The target is a DUF2059 domain-containing protein: MDIDYSKIEAELVEELALAGLPQPKREELLGKMLEALLKRIFMDTMERLGEKGMTEYESLIETEPSEAAVGKFLEEHIPNYGAFVQDIVDQFKKDIKAVAA

The starting binder is a nanobody (VHH): EVQLVESGGGLVQAGGSLRLSCAASGFTSSNDLFTWYRQAPGKEREWVAAIVSARFIDYADSVKGRFTISRDNSKNTVYLQMNSLKPEDTAVYYCNVELDFLSGDSEEYWGQGTQVTVSS

Folding the sequences together gives this model.
């Protein structure tokens, strides 16, 4: 799972016209947005896994698995997981713009 | 009672490393959001890194590639490995947790902070 948060951050600054804010305020808002995005990705992933998949995920995490093992689990349960995550990012940006309007 | 206790701060030369710990107690949940923040004198508190579960991780651009967040669920402890430290990293580092954020009944808790001082 290789999400380019730096690219997402740059897109948020541009799309929400945050460049006009003082740097400390811009960084504060970006941090909150990225935090919210991370939560959204987790929530939507767990929703897609369903109750059984969530239970299996929790059992896997308790074994302290490798990054590769977690990625394999997610891809097996959610084919083309990268595209799934990208859709979440796209919708998140749309939702933020709608609230800012 | 939920408590977060940060440790591992100290004085270090630029280019050095420190490992911060956030020992959490008073709850048992794997669906929590842990966040490291930092605050330098005279500045706003700054988001640094966050982790949900063992694998959903993000970093502020200023620390990416130098800092690594991780969680040991068996110890209910979150770590921040800080490498290639710069004087600009000098701050009090705070651990934050948002419990059960999937429910509508989430609660947020803060630690007391640990001082990191990076000398040139």
């Amino acid at each position: 799972m290789d999400i380019d948060y730096s690219k997402i951050e740059a897109e948020l600054v541009e799309e929400l016209a945050l460049a006009g804010l003082p740097q400390p305020k811009r960084e504060e808002l970006l941090g909150k947005m990225l935090e919210a995005l991370l939560k959204r990705i987790f929530m939507d992933t767990m929703e897609r896994l369903g109750e059984k998949g969530m239970t299996e995920y929790e059992s896997l995490i308790e074994t302290e698995p490798s990054e590769a093992a977690v990625g394999k689990f997610l891809e097996e349960h959610i084919p083309n997981y990268g595209a799934f995550v990208q859709d979440i990012v796209d919708q998140f940006k749309k939702d933020i713009k709608a609230v800012a309007a | 009672e939920v408590q977060l206790v940060e440790s591992g701060g100290g004085l270090v030369q630029a280019g050095g490393s420190l490992r911060l710990s956030c020992a959490a107690s008073g709850f048992t949940s794997s669906n929590d959001l842990f966040t490291w923040y930092r605050q330098a004198p005279g500045k706003e508190r700054e988001w640094v890194a966050a982790i949900v579960s063992a694998r959903f991780i993000d970093y502020a651009d200023s620390v990416k590639g130098r800092f690594t967040i991780s969680r040991d669920n068996s110890k209910n402890t979150v770590y921040l490995q800080m490498n290639s430290l710069k004087p600009e990293d000098t701050a009090v580092y705070y651990c934050n947790v948002e419990l059960d954020f999937l429910s509508g009944d989430s609660e947020e808790y803060w630690g007391q902070g640990t001082q990191v001082t990076v000398s040139s």

The site is mostly helical. The target's Leu38, Ile41, Phe42, Met43 and Tyr57 offer a largely hydrophobic surface to the nanobody's CDR loops, with its charged Glu35 and Lys39 alongside. Residues are numbered sequentially along each chain, not by an antibody scheme.

All structures here are modeled, so every effect on binding is a prediction rather than a measurement. Each mutant is made from, and compared with, the working design, meaning the best one so far.

## Mutant 1: S53I

Would ordering S53I give me a better predicted binder? No, a far worse one. In CDR2, Ser53 hydrogen-bonds to the target's Tyr57 and rests against it. Isoleucine has no hydroxyl and adds branched bulk, either of which may matter, but the mutant cannot be placed reliably on the target.

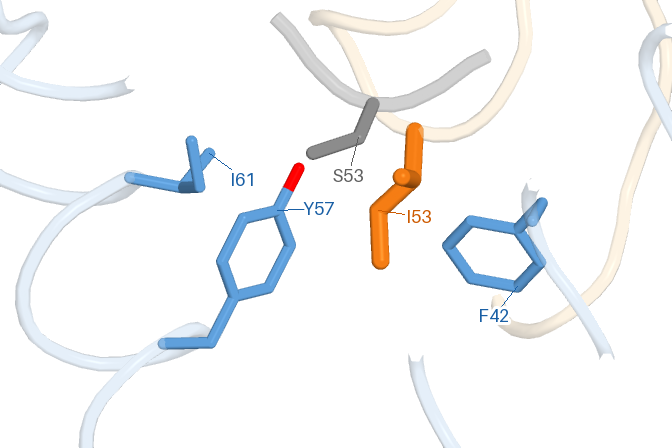
S53I beside the target's Phe42, Tyr57 and Ile61, with the old side chain gray, the new one orange and target residues blue. Here and below, any dashes link polar atoms that lie close in one sampled model; the text counts only contacts that most of the models share.

## Mutant 2: R55N

How does R55N compare with the working design in predicted affinity? It comes out ahead and is carried forward. Like arginine, asparagine at this CDR2 position lies against the target's Glu67 and Val70. Nearby, the binder's Phe56 trades the target's Leu38 for Leu74. The loop may settle better without the long, charged arginine, though the contacts give no clear explanation.

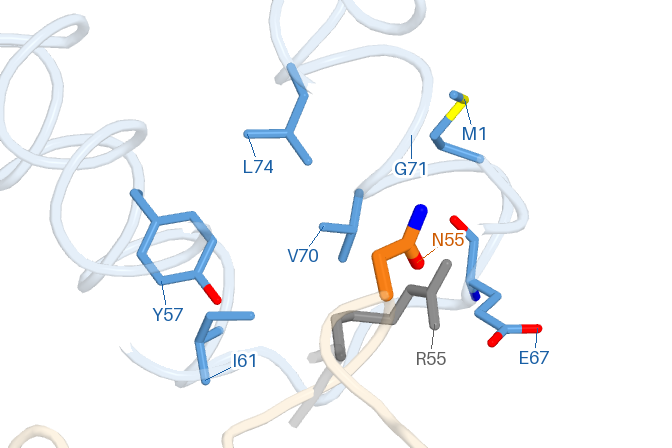
R55N near the target's Glu67, Val70 and Leu74.

## Mutant 3: F101Y

Does F101Y strengthen modeled binding? No, binding is predicted to weaken. Phe101 in CDR3 touches the target's Lys39 and Phe42, whereas tyrosine keeps only Lys39. The binder's Asn31 also loses Phe42. The added hydroxyl may shift the ring away from this hydrophobic surface.

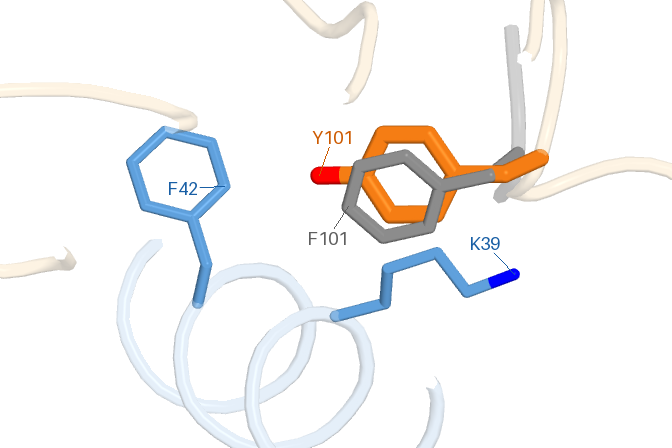
F101Y with the target's Lys39 and Phe42, the old binder laid onto the new pose.

## Mutant 4: F56L and F101E

Would F56L with F101E give me a better predicted binder? No, a far worse one, with no dependable bound structure. Phe56 in CDR2 normally sits among the target's Ile41, Phe42, Thr45, Tyr57 and Leu74, and the binder's Phe101 also meets Phe42. Removing both rings and adding a charge probably disrupts this packing, but the two effects cannot be separated.

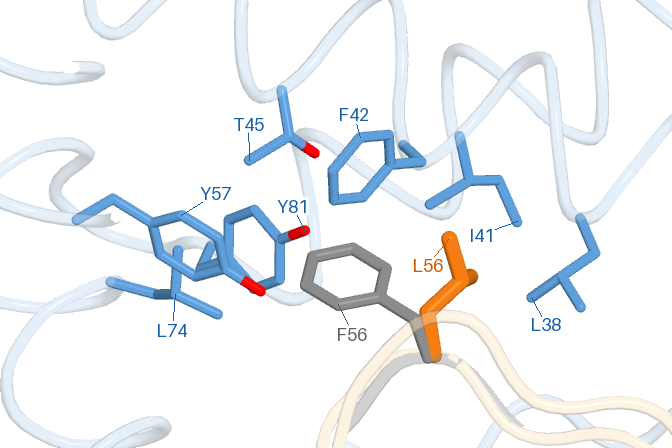
F56L laid onto the earlier design's pose, among the target's Ile41, Phe42, Tyr57 and Leu74.

## Mutant 5: F101M

How does the predicted affinity of F101M compare? It falls short of the working design. Methionine still reaches the target's Lys39 and Phe42, although the binder's Trp47 loses the target's Leu34. Since tyrosine also fares worse, this position seems to prefer a side chain that is both aromatic and nonpolar.

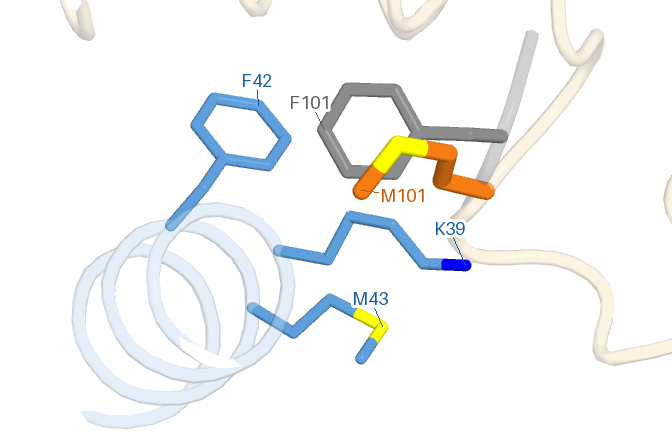
F101M beside the target's Lys39, Phe42 and Met43.

## Mutant 6: L102N

Is L102N expected to tighten binding? No, predicted binding is about the same, and leucine stays. Leu102 in CDR3 contacts the target's Phe42 and Met43, while asparagine retains only Met43. Among other shifts, the binder's Trp47 gains a hydrogen bond to the target's Glu35. Either the changes offset each other or leucine contributes little.

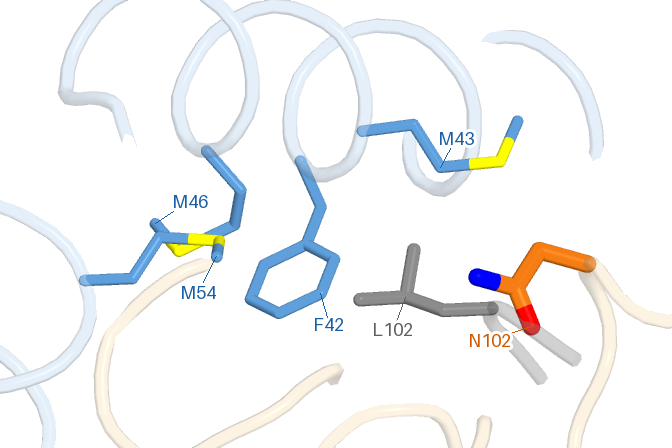
L102N near the target's Phe42, Met43 and Met46.

## Mutant 7: E98Y

Would E98Y make a better binder in the model? No, a worse one. Glu98 in CDR3 forms a salt bridge with the target's Lys39, while lying close to the like-charged Glu35 on the target. Tyrosine merely leans on Lys39. Losing the bridge apparently costs more than relieving the repulsion gains.

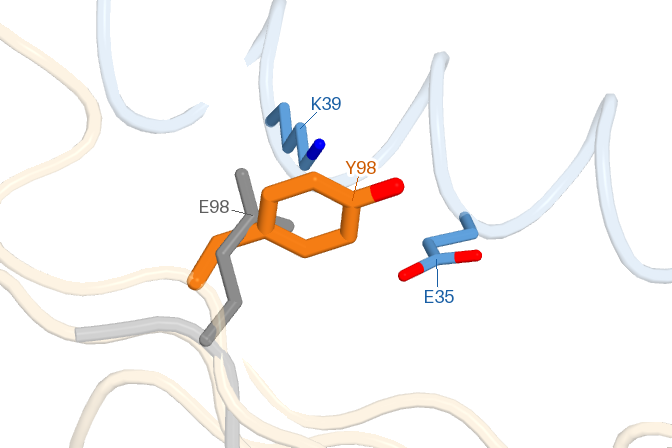
E98Y with the target's Glu35 and Lys39.

## Mutant 8: A50W

Where does A50W stand in predicted affinity? It falls far below the working design. Ala50 in CDR2 only grazes the target's Leu38, but light contact need not mean spare room. Tryptophan is probably too large, although the mutant yields no reliable complex to confirm this.

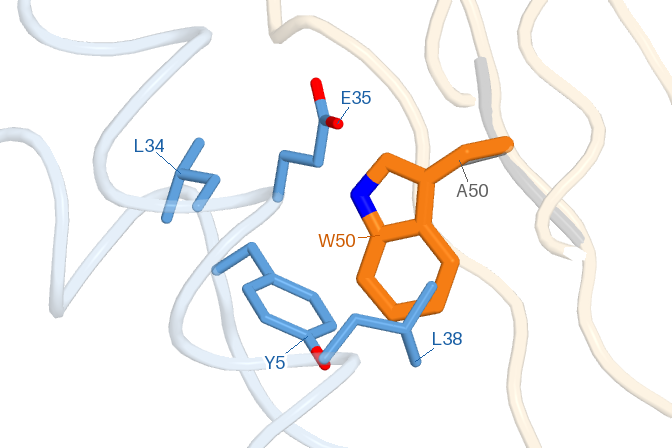
A50W laid onto the earlier design's pose, near the target's Tyr5, Leu34, Glu35 and Leu38.

## Mutant 9: N31L and T35Y

Do N31L and T35Y together strengthen modeled binding? No, they weaken it greatly. In CDR1, Leu31 keeps asparagine's contact with the target's Phe42 and adds Met54 and Tyr57. The binder's Tyr35 hydrogen-bonds to the target's Glu35, which threonine hardly reaches. However, the binder's Leu33 and Val52 lose the target's Glu35 and Leu38, respectively. Added bulk may displace existing packing, but neither substitution can be blamed individually.

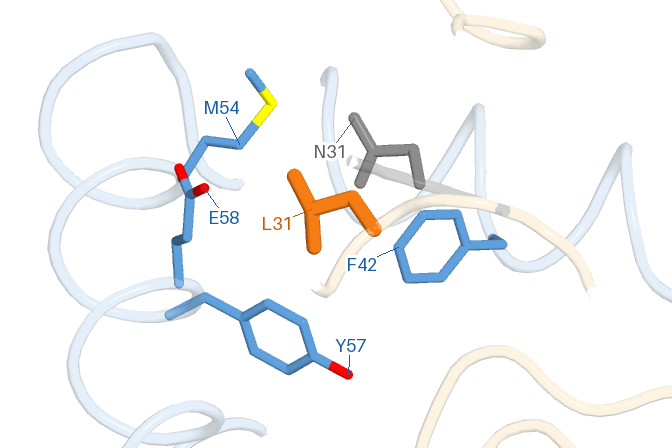
N31L beside the target's Phe42, Met54 and Tyr57.

## Mutant 10: N55Y

Would ordering N55Y give me a better predicted binder? Yes, and it becomes the working design. The binder's Asn55 touches the target's Glu67 and Val70. Tyrosine gives up Glu67, keeps Val70 and extends to the target's Met1, Gly71, Leu74 and Tyr81, hydrogen-bonding to the Met1 backbone. Its ring plausibly fills a largely nonpolar recess while its hydroxyl finds a partner.

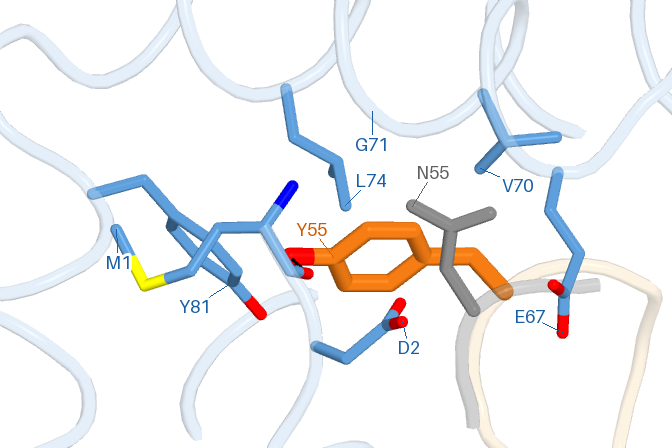
N55Y among the target's Met1, Val70, Gly71, Leu74 and Tyr81.

## Mutant 11: L102M

How does L102M compare in computed affinity? It closely matches the working design and is not kept. Methionine preserves leucine's contact with the target's Phe42 and exchanges Met43 for Met46, while the binder's Phe101 picks up Met43. Together with L102N, this suggests a tolerant position.

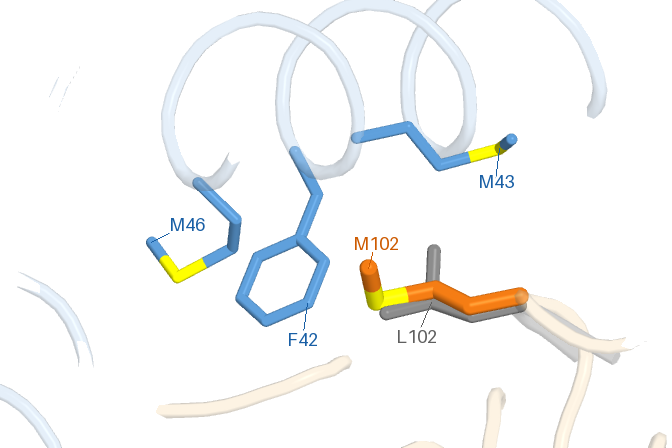
L102M with the target's Phe42, Met43 and Met46.

## Mutant 12: S53W

Does S53W bring stronger predicted binding? No, it weakens it. Serine hydrogen-bonds to the target's Tyr57. Tryptophan bonds to it through the binder's backbone and spreads over the target's Phe42, Met46, Tyr57, Glu58 and Ile61. Meanwhile the binder's Tyr55 shifts toward the target's Ile61 and Pro65, losing Gly71, Leu74 and its bond to Met1. As with isoleucine, a larger residue seems to disturb CDR2.

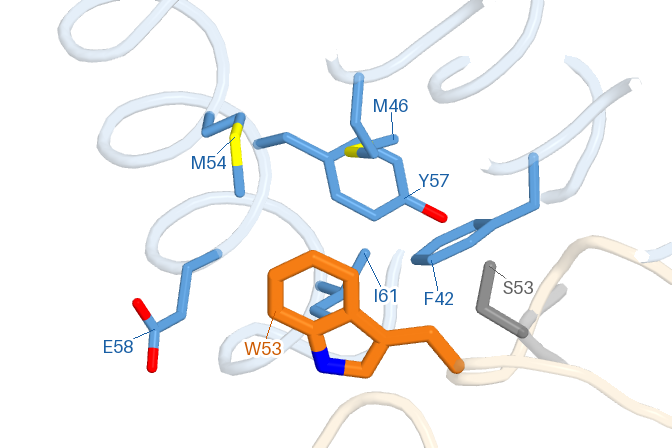
S53W among the target's Phe42, Met46, Tyr57, Glu58 and Ile61.

## Mutant 13: N31S and D58V

Would N31S with D58V make a better binder in the model? Yes, and both are carried forward. In CDR2, Asp58 touches only the target's Tyr5, whereas valine also reaches Leu34 and Leu38, hydrophobic neighbors that should suit it. In CDR1, Ser31 loosens asparagine's contact with the target's Phe42, and the adjacent Ser30 gains a hydrogen bond to the target's Glu58. Either substitution, or both, could account for the gain.

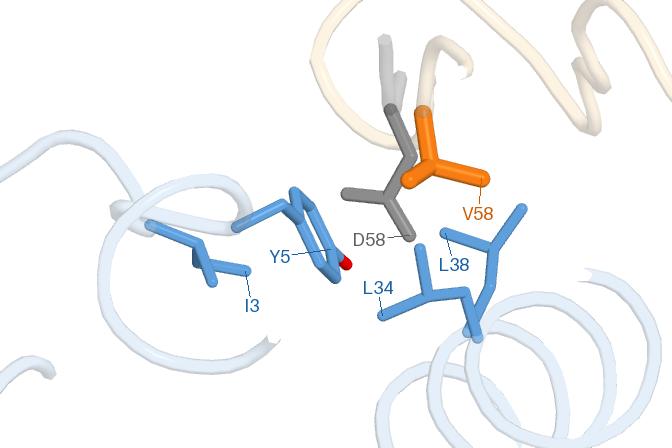
D58V near the target's Tyr5, Leu34 and Leu38.

## Mutant 14: T35K

How does T35K fare in predicted affinity? It is about level with the working design, so threonine stays. The binder's Thr35 just brushes the target's Glu35, while lysine forms a salt bridge with it. The cost of desolvating and immobilizing lysine may cancel the attraction.

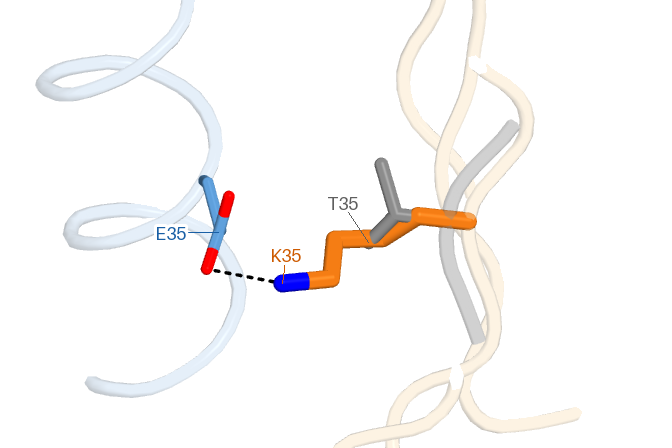
T35K beside the target's Glu35.

## Mutant 15: A54V

Does A54V strengthen modeled binding? No, it leaves it about the same, and alanine stays. Ala54 in CDR2 skims the target's Pro65, Ser66, Glu67 and Val70. Valine makes firmer contact with Glu67, but a nonpolar group probably gains little against a charged residue.

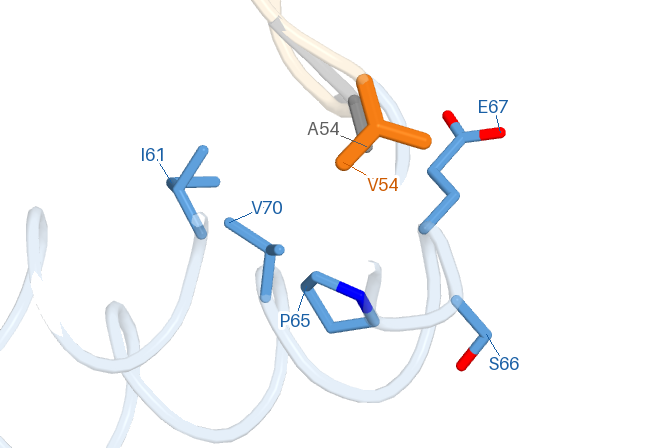
A54V near the target's Pro65, Ser66, Glu67 and Val70.

## Mutant 16: Y55R and Y59S

Would Y55R with Y59S give me a better predicted binder? No, a worse one. Arginine keeps the target's Val70 and hydrogen-bonds to its Pro65 backbone, but lacks tyrosine's contacts with Met1, Gly71, Leu74 and Tyr81. At binder position 59, neither residue touches the target consistently. Losing Tyr55 is a plausible cause, though Y59S could act indirectly.

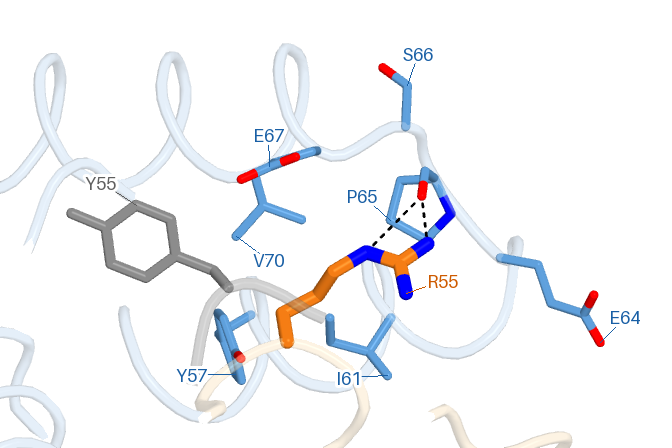
Y55R with the target's Pro65, Glu67 and Val70.

## Mutant 17: Y55A

How does Y55A compare in predicted affinity? It trails the working design. Alanine retains only the target's Val70, losing the bond to Met1 and the contacts with Gly71, Leu74 and Tyr81. New packing by the binder's Ser53 and Phe56 apparently cannot compensate. This single substitution supports a role for the tyrosine itself.

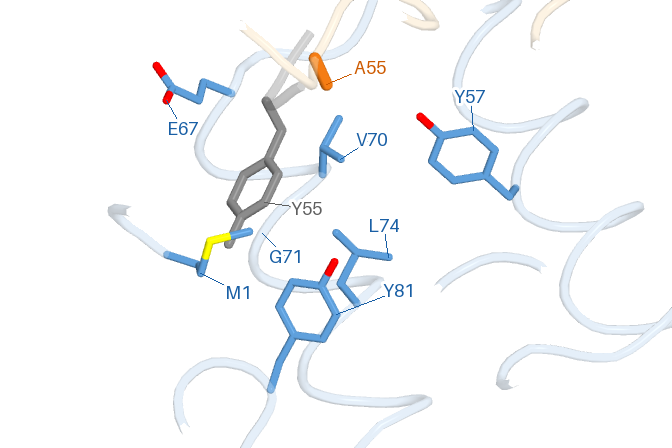
Y55A among the target's Met1, Val70, Gly71, Leu74 and Tyr81.

## Mutant 18: F56N and F101I

Are F56N and F101I together expected to tighten binding? No, predicted binding weakens. The binder's Asn56 only brushes the target's Leu38, Phe42 and Tyr57, in a region where phenylalanine packs broadly, and its Ile101 loses the target's Met43. The binder's Tyr55 also loses its bond to the target's Met1 and part of its packing. Reduced hydrophobic contact is a likely cause, though each substitution's share is unknown.

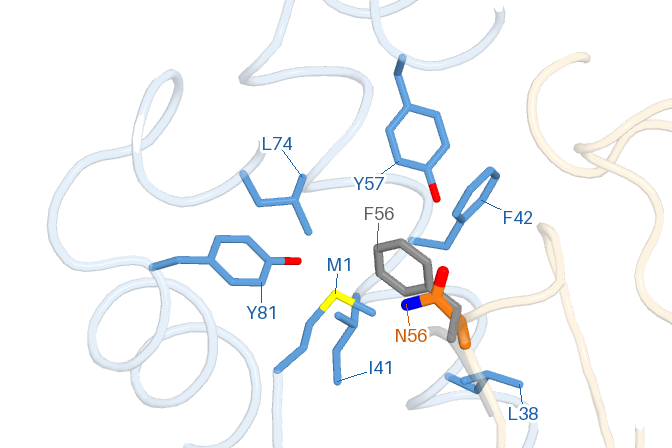
F56N near the target's Leu38, Ile41, Phe42 and Tyr57.

## What this target wants

The best design overall is mutant 13: EVQLVESGGGLVQAGGSLRLSCAASGFTSSSDLFTWYRQAPGKEREWVAAIVSAYFIVYADSVKGRFTISRDNSKNTVYLQMNSLKPEDTAVYYCNVELDFLSGDSEEYWGQGTQVTVSS

It differs from the start by N31S, R55Y (by way of asparagine) and D58V. It is predicted to bind far better than the starting nanobody, and its interface is modeled with confidence.

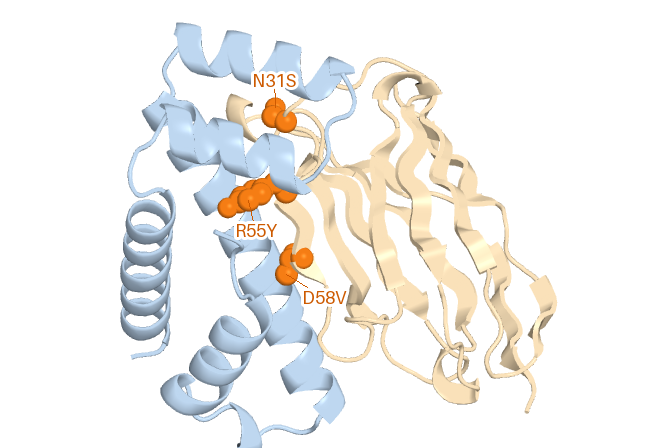
The final complex, with the target pale blue, the binder pale orange and side chains that differ from the start as orange spheres.

The predictions favor an interface built on aromatic binder residues: Tyr55 against the target's Val70, Leu74 and Tyr81, with a hydrogen bond to the Met1 backbone, and Phe101 against the target's Lys39 and Phe42. The binder's Phe56 also looks central, although it is only ever changed alongside position 101.

Around these rings, they favor a small Ser53 that bonds to the target's Tyr57 and an acidic Glu98 that pairs with the target's Lys39. Hydrophobic Val58 and small Ser31 in the binder are favored as a pair. Binder position 102 tolerates asparagine or methionine, 54 valine and 35 lysine, all without predicted gain.

The predictions argue against bulk at binder positions 50 and 53, against combining Leu31 with Tyr35, and against replacing the rings at 55, 56 and 101. Extra contacts are no guarantee of better modeled binding, especially when they come at the expense of packing already in place.